A binder at this site had to accommodate a chemically mixed surface, where charged arginine and aspartate side chains lay among aliphatic and aromatic ones. The problem was to cover nonpolar groups without stranding charges away from water or a partner. The target was a thioredoxin-like fold domain-containing protein from Alphaproteobacteria, and the binder was a 115-residue nanobody (VHH). All structures and outcomes came from computational prediction, and binding was never measured.

Target sequence: MRAIRLLAVLAIASTSLAAAPAPKKAATRAAAPANWNALVARTPSGTHLLGNPNAKVRLGEYVSYTCSHCAEFHIASEAALRLKYVQSGAVSVEINHVLRDPVDATIAQLVNCGPPSKFLINHSMFLRSQSKWIQGIARSTPAQRNRWYTGDRAMRMRAVASDFHFYDMMATRGYDRMTLDKCISDNALAERLAAISAASDKLGVDHTPSFTLNGQLLVGTNGWDLLEPQIAARL

Starting nanobody: QLQLVESGGGLVQAGGSMRLSCAASRNPHFYPIGWHRQAPGKQRELVAKIWLGITDYADSVKGRFTISRDNTKNTVYLQMNSLKVEDTAVYYCAAWLGADMSIYWGQGTQVTVSS

Residues were numbered sequentially along each chain, not by an antibody scheme. In the starting model, the binder's CDR1 placed Phe30 against target Arg100 and His207, and Pro32 against target Asp101 and Tyr149. From CDR2, Trp51 lay on target Asp101, Val103, Ile137 and Trp148, while Asp56 formed a salt bridge with target Arg145. In CDR3, Met101 reached target Asp101, Pro102 and Arg156. Each variant was built on and compared with the incumbent, the best design up to that point.

In the Y31W+I54D variant, the predicted interaction with the target was weakened. Tryptophan at binder position 31 only grazed target Arg100, as tyrosine had. In CDR2, Ile54 had rested against target Ile137 and Arg145, whereas aspartate left the isoleucine and scarcely reached the arginine. A carboxylate was probably a poor replacement for that nonpolar contact, although the pose also shifted and neither substitution was tested alone. The starting design was retained.

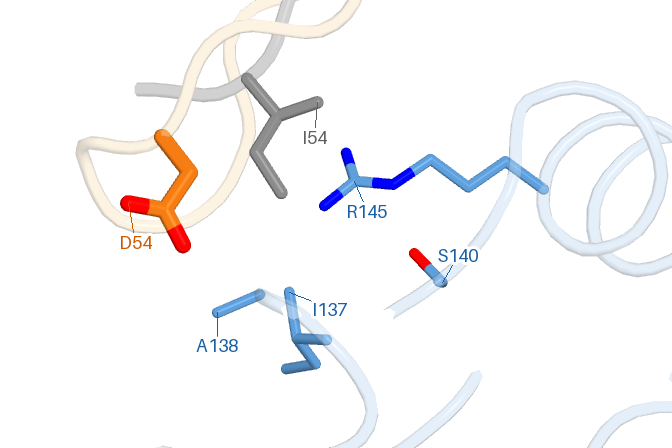
I54D beside target Ile137 and Arg145, with the old side chain in gray, the new one in orange and target residues in blue. Dashes in these pictures mark polar contacts in a single prediction; the text follows the consensus of the predictions, so the two can differ.

Our model estimated that W96F+L97N boosted binding. In CDR3, Trp96 had contacted target Tyr149, and the smaller Phe96 kept that contact while adding target Asp101 and Pro102. Binder position 97 made no persistent contact as either leucine or asparagine. Binder Met101 gained packing against target Arg153 and Met157 and a backbone hydrogen bond to target Arg156, although binder Phe30 left target His207. The pair may have let CDR3 settle more closely, and both substitutions were carried forward.

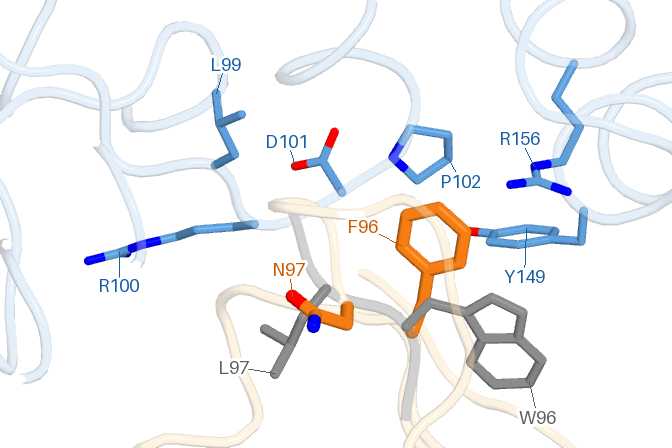
W96F+L97N with target Asp101, Pro102, Tyr149 and Arg156.

Once I54V+I103W was introduced, the modelled interaction strengthened greatly. Val54 preserved the packing of isoleucine against target Ile137 and Arg145. In CDR3, Ile103 had lacked a stable partner, but Trp103 reached the aromatic target residue Tyr149. Binder Gly98 and Ala99 also formed main-chain hydrogen bonds with the backbone of target Arg100 and Leu99, respectively, and binder Tyr31 closed on target Arg100. Added aromatic packing and backbone pairing plausibly explained the gain, though the share of each substitution was unresolved. This variant became the incumbent.

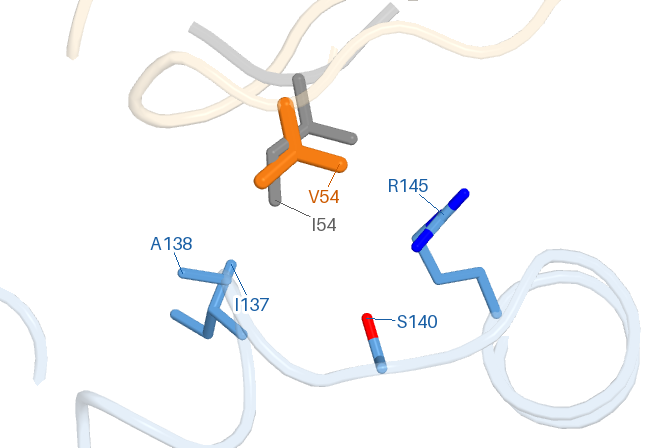
I54V with target Ile137, Ala138 and Arg145.

Carrying F30M+P32L, the binder formed a predicted interaction far weaker than that of the incumbent. Met30 stayed on target Arg100 and also touched target Cys67. Leu32 retained target Tyr149 but lost the contact that proline had made with target Asp101, and the backbone hydrogen bonds of binder Gly98 and Ala99 disappeared. Proline is compact and restricts the main chain, so its replacement may have disturbed the seating of both CDR1 and CDR3. The pair was discarded.

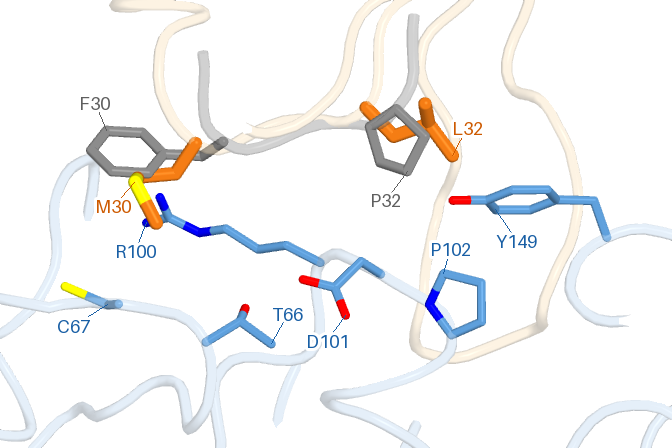
F30M+P32L with target Cys67, Arg100, Asp101 and Tyr149.

As for F30D+D100Y, it improved the predicted affinity for the target. Phe30 had simply packed against target Arg100, whereas Asp30 added a salt bridge, giving the positive guanidinium group a complementary charge. In CDR3, binder Asp100 had no lasting contact in the incumbent, and its tyrosine replacement lay against target Ala194. Binder Arg26 also reached target Asp206, while binder Gly98 lost its hydrogen bond to target Arg100. Either substitution could have supplied the benefit, and both entered the new incumbent.

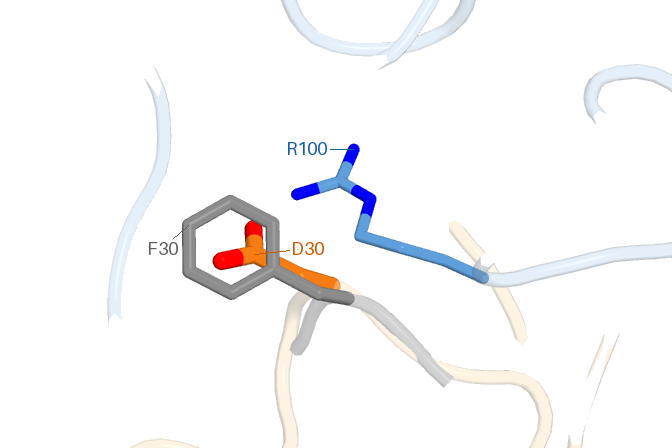
F30D with target Arg100.

In the Y31E+F96R variant, the computed interaction was severely weakened. Binder Tyr31 had leaned on target Arg100, and Phe96 on target Asp101, Pro102 and Tyr149. The variant could not be placed reliably, so no new contacts were available to explain the result. Burying a charge where the phenyl ring had sat may have been costly, but this remained conjecture. The incumbent stood.

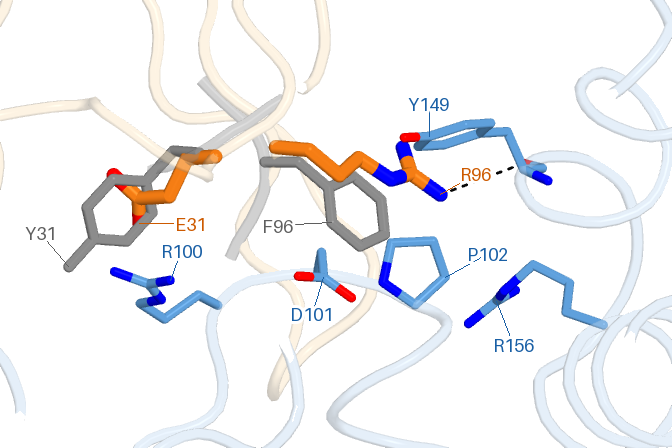
Y31E+F96R with target Arg100, Asp101, Pro102 and Tyr149.

Our model estimated that W51V+M101D sharply diminished binding. Trp51 had spanned target Asp101, Val103 and Ile137, and the much smaller valine touched target Tyr149 instead. Aspartate at binder position 101 formed a salt bridge with target Arg156 and a hydrogen bond to the backbone of target Arg153, but gave up methionine's packing against target Pro102, Ala105 and Met157. Backbone pairing with target Leu99 was also lost. The new polar bonds apparently could not repay the loss of nonpolar contact, and the variant was set aside.

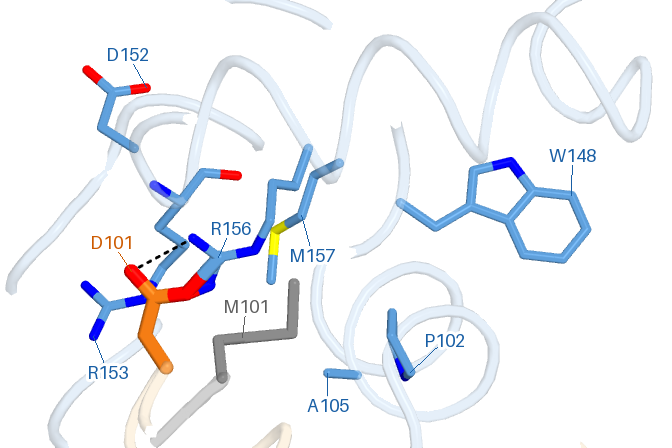
M101D with target Pro102, Ala105, Arg153, Arg156 and Met157.

Once D30S+S102E was introduced, the predicted interaction persisted essentially unaltered. Ser30 exchanged the salt bridge with target Arg100 for a hydrogen bond, and binder Gly98 regained its backbone bond to that residue. Position 102 in CDR3 had no consistent partner before or after. A neutral polar group therefore seemed able to serve at position 30, unless the accompanying changes masked a cost. The incumbent was kept.

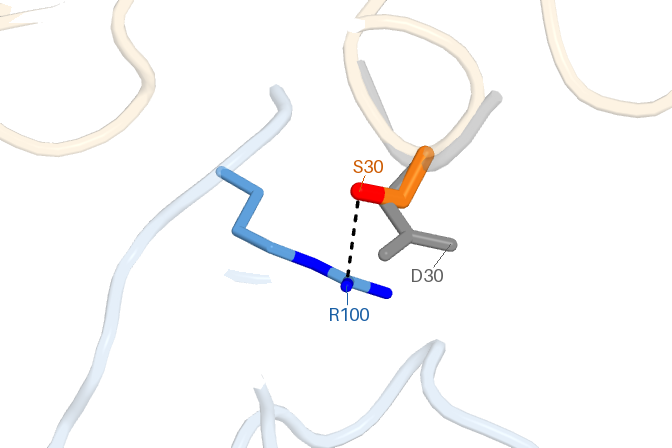
D30S with target Arg100.

Carrying P32M+D56F, the binder formed a modelled interaction much weaker than the incumbent's. Met32 kept target Tyr149 but contacted target Pro102 in place of Asp101. Phe56 packed against target Ile137 and Arg145 but could not reproduce aspartate's salt bridge to the arginine. Binder Lys49 and Trp51 gained hydrogen bonds, yet Tyr31 and Val54 parted from target Arg100 and Ile137, respectively. Loss of the proline, the ion pair or both could have been responsible, and neither substitution was adopted.

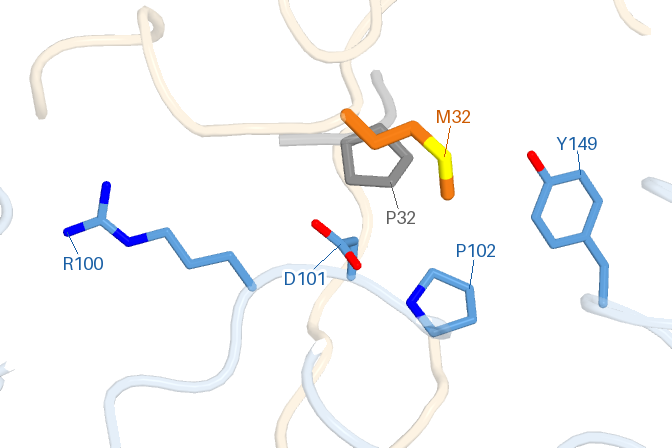
P32M with target Asp101, Pro102 and Tyr149.

As for V54E+W103M, it markedly weakened the expected affinity. Glu54 left target Ile137 and Arg145 for Ala138 and, like the earlier aspartate, formed no salt bridge with the arginine. Met103 still touched target Tyr149, but binder Phe96 no longer did. Position 54 again appeared ill suited to an acid, although removing the broad indole at position 103 may have mattered as much. The incumbent remained.

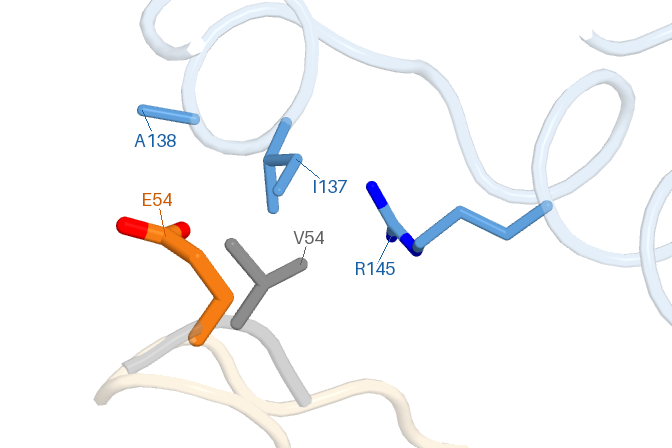
V54E with target Ile137, Ala138 and Arg145.

In the P32L+V54W variant, the predicted interaction was greatly weakened. Leu32 once more held target Tyr149 without Asp101, and binder Ala99 lost its backbone bond to target Leu99. Trp54 stayed on target Ile137 but traded Arg145 for Ala138. The recurring pattern with leucine pointed toward position 32, though excess bulk at position 54 could not be excluded. Both substitutions were dropped.

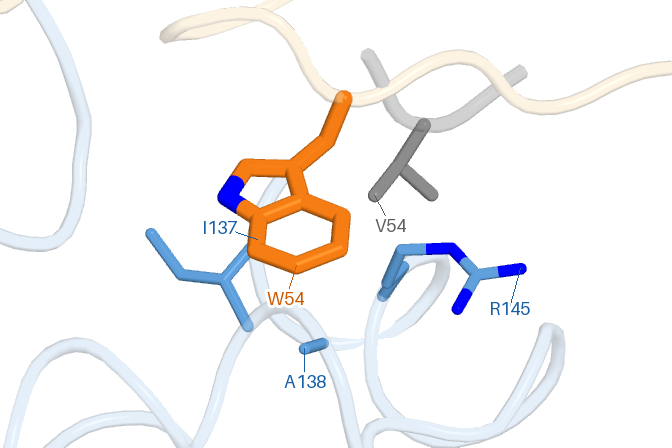
V54W with target Ile137, Ala138 and Arg145.

Our model estimated that V54I+F96W, which restored the starting residues at both positions, did not appreciably change binding. Ile54 had the same partners as valine. Trp96 kept those of phenylalanine and extended to target Leu99, Arg100 and Ala105, but binder Ala99 lost its hold on target Leu99 and Ala194, and binder Tyr31 left target Arg100. These gains and losses may have cancelled. The result also cautioned against crediting the earlier improvements to Val54 or Phe96 alone. The incumbent was unchanged.

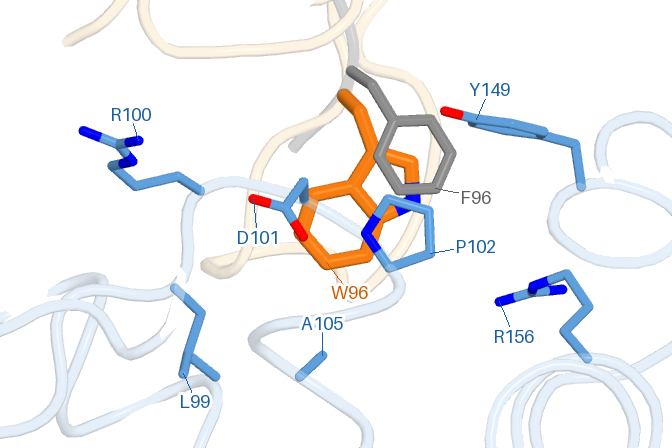
F96W with target Leu99, Arg100, Asp101, Pro102, Ala105 and Tyr149.

Once R26H+P32W was introduced, the computed interaction weakened substantially. In CDR1, His26 contacted target Asp206 as arginine had. Trp32 spread across target Pro102, Arg145, Trp148 and Tyr149 but missed Asp101. Binder Ala99 lost its backbone bond to target Leu99, and binder Met101 withdrew from target Ala105. The large ring seemed to gain surface at the expense of the fit of CDR3, and the pair was not retained.

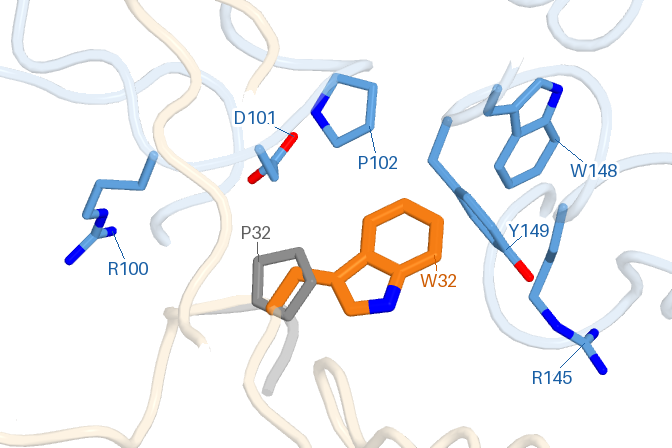
P32W with target Asp101, Pro102, Arg145, Trp148 and Tyr149.

Carrying P32F+A99M, the binder was predicted to interact far more weakly than the incumbent. Pro32 had sat against target Asp101 and Tyr149, while Ala99 had paired with the backbone of target Leu99 and touched target Ala194. No dependable pose emerged, leaving the cause undetermined. Enlarging either compact residue could have crowded the interface, and the variant was rejected.

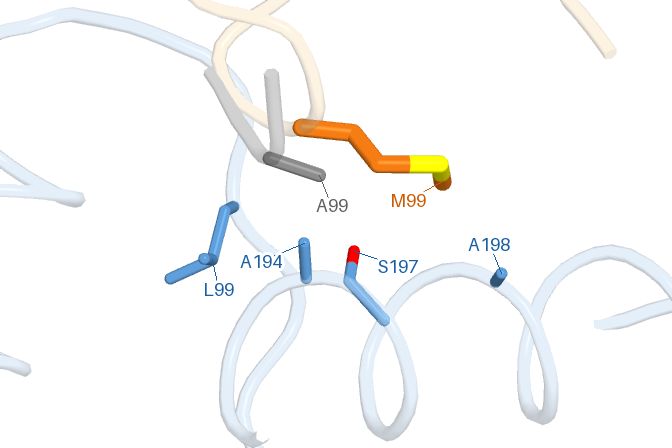
A99M with target Leu99, Ala194, Ser197 and Ala198.

As for D30E+W51F, it left the predicted affinity about as it was. Glu30 maintained the packing and salt bridge with target Arg100 and added a backbone hydrogen bond to it. Phe51 retained target Asp101 and Ile137 while losing Val103. A smaller aromatic ring thus appeared to do most of tryptophan's work, keeping contacts that valine had lost. The incumbent was not replaced.

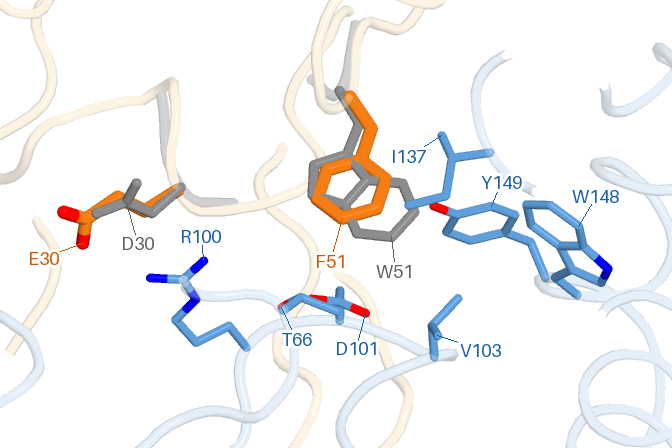
D30E+W51F with target Arg100, Asp101, Val103 and Ile137.

In the Y31Q+Y100V variant, the modelled interaction was approximately preserved. Gln31 lay against target Arg100 as tyrosine had, while Val100 only brushed target Ala194, where the larger ring had packed. Neither binder tyrosine seemed essential, and the incumbent was retained.

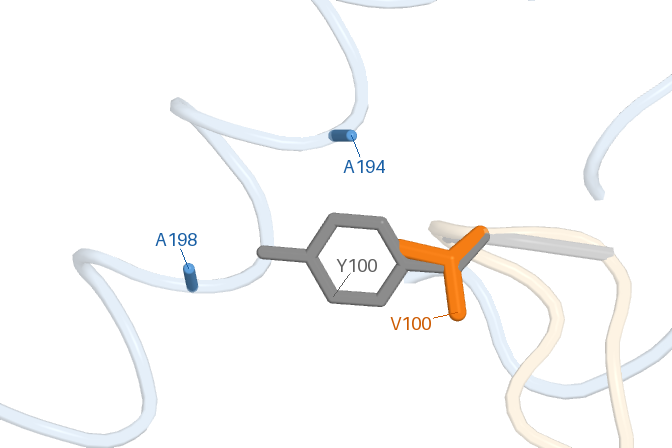
Y100V with target Ala194 and Ala198.

The best design overall carried F30D+I54V+W96F+L97N+D100Y+I103W. Its interface was modelled with confidence, and its predicted binding was far better than that of the starting nanobody.

Final nanobody: QLQLVESGGGLVQAGGSMRLSCAASRNPHDYPIGWHRQAPGKQRELVAKIWLGVTDYADSVKGRFTISRDNTKNTVYLQMNSLKVEDTAVYYCAAFNGAYMSWYWGQGTQVTVSS

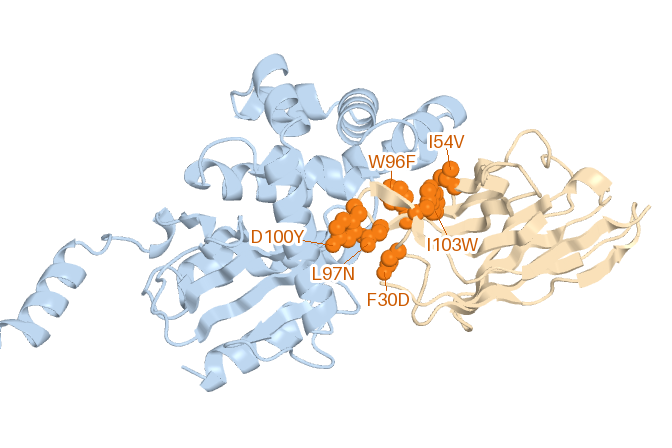
The whole final complex, with the target in pale blue, the binder in pale orange and side chains that differ from the start as orange spheres.

Taken together, and with the caveat that substitutions were always paired, the predictions favored a binder that combined close nonpolar packing with polar partners for the target's arginines. In CDR1, they favored Pro32 against target Asp101 and Tyr149, and aspartate, glutamate or serine at position 30 facing target Arg100. In CDR2, they favored an aromatic residue at 51 and valine or isoleucine at 54 against target Ile137, with Asp56 paired to target Arg145. In CDR3, they favored phenylalanine or tryptophan at 96 and Trp103 around target Tyr149, Met101 against target Pro102, Ala105 and Met157, and a backbone able to pair with target Leu99. Binder positions 31, 100 and 102 tolerated some change. The changes to avoid were those found in the variants predicted to be weaker: larger residues in place of Pro32, acids or tryptophan at 54, valine at 51, and charged side chains at 96 or 101, even with an opposite charge nearby on the target.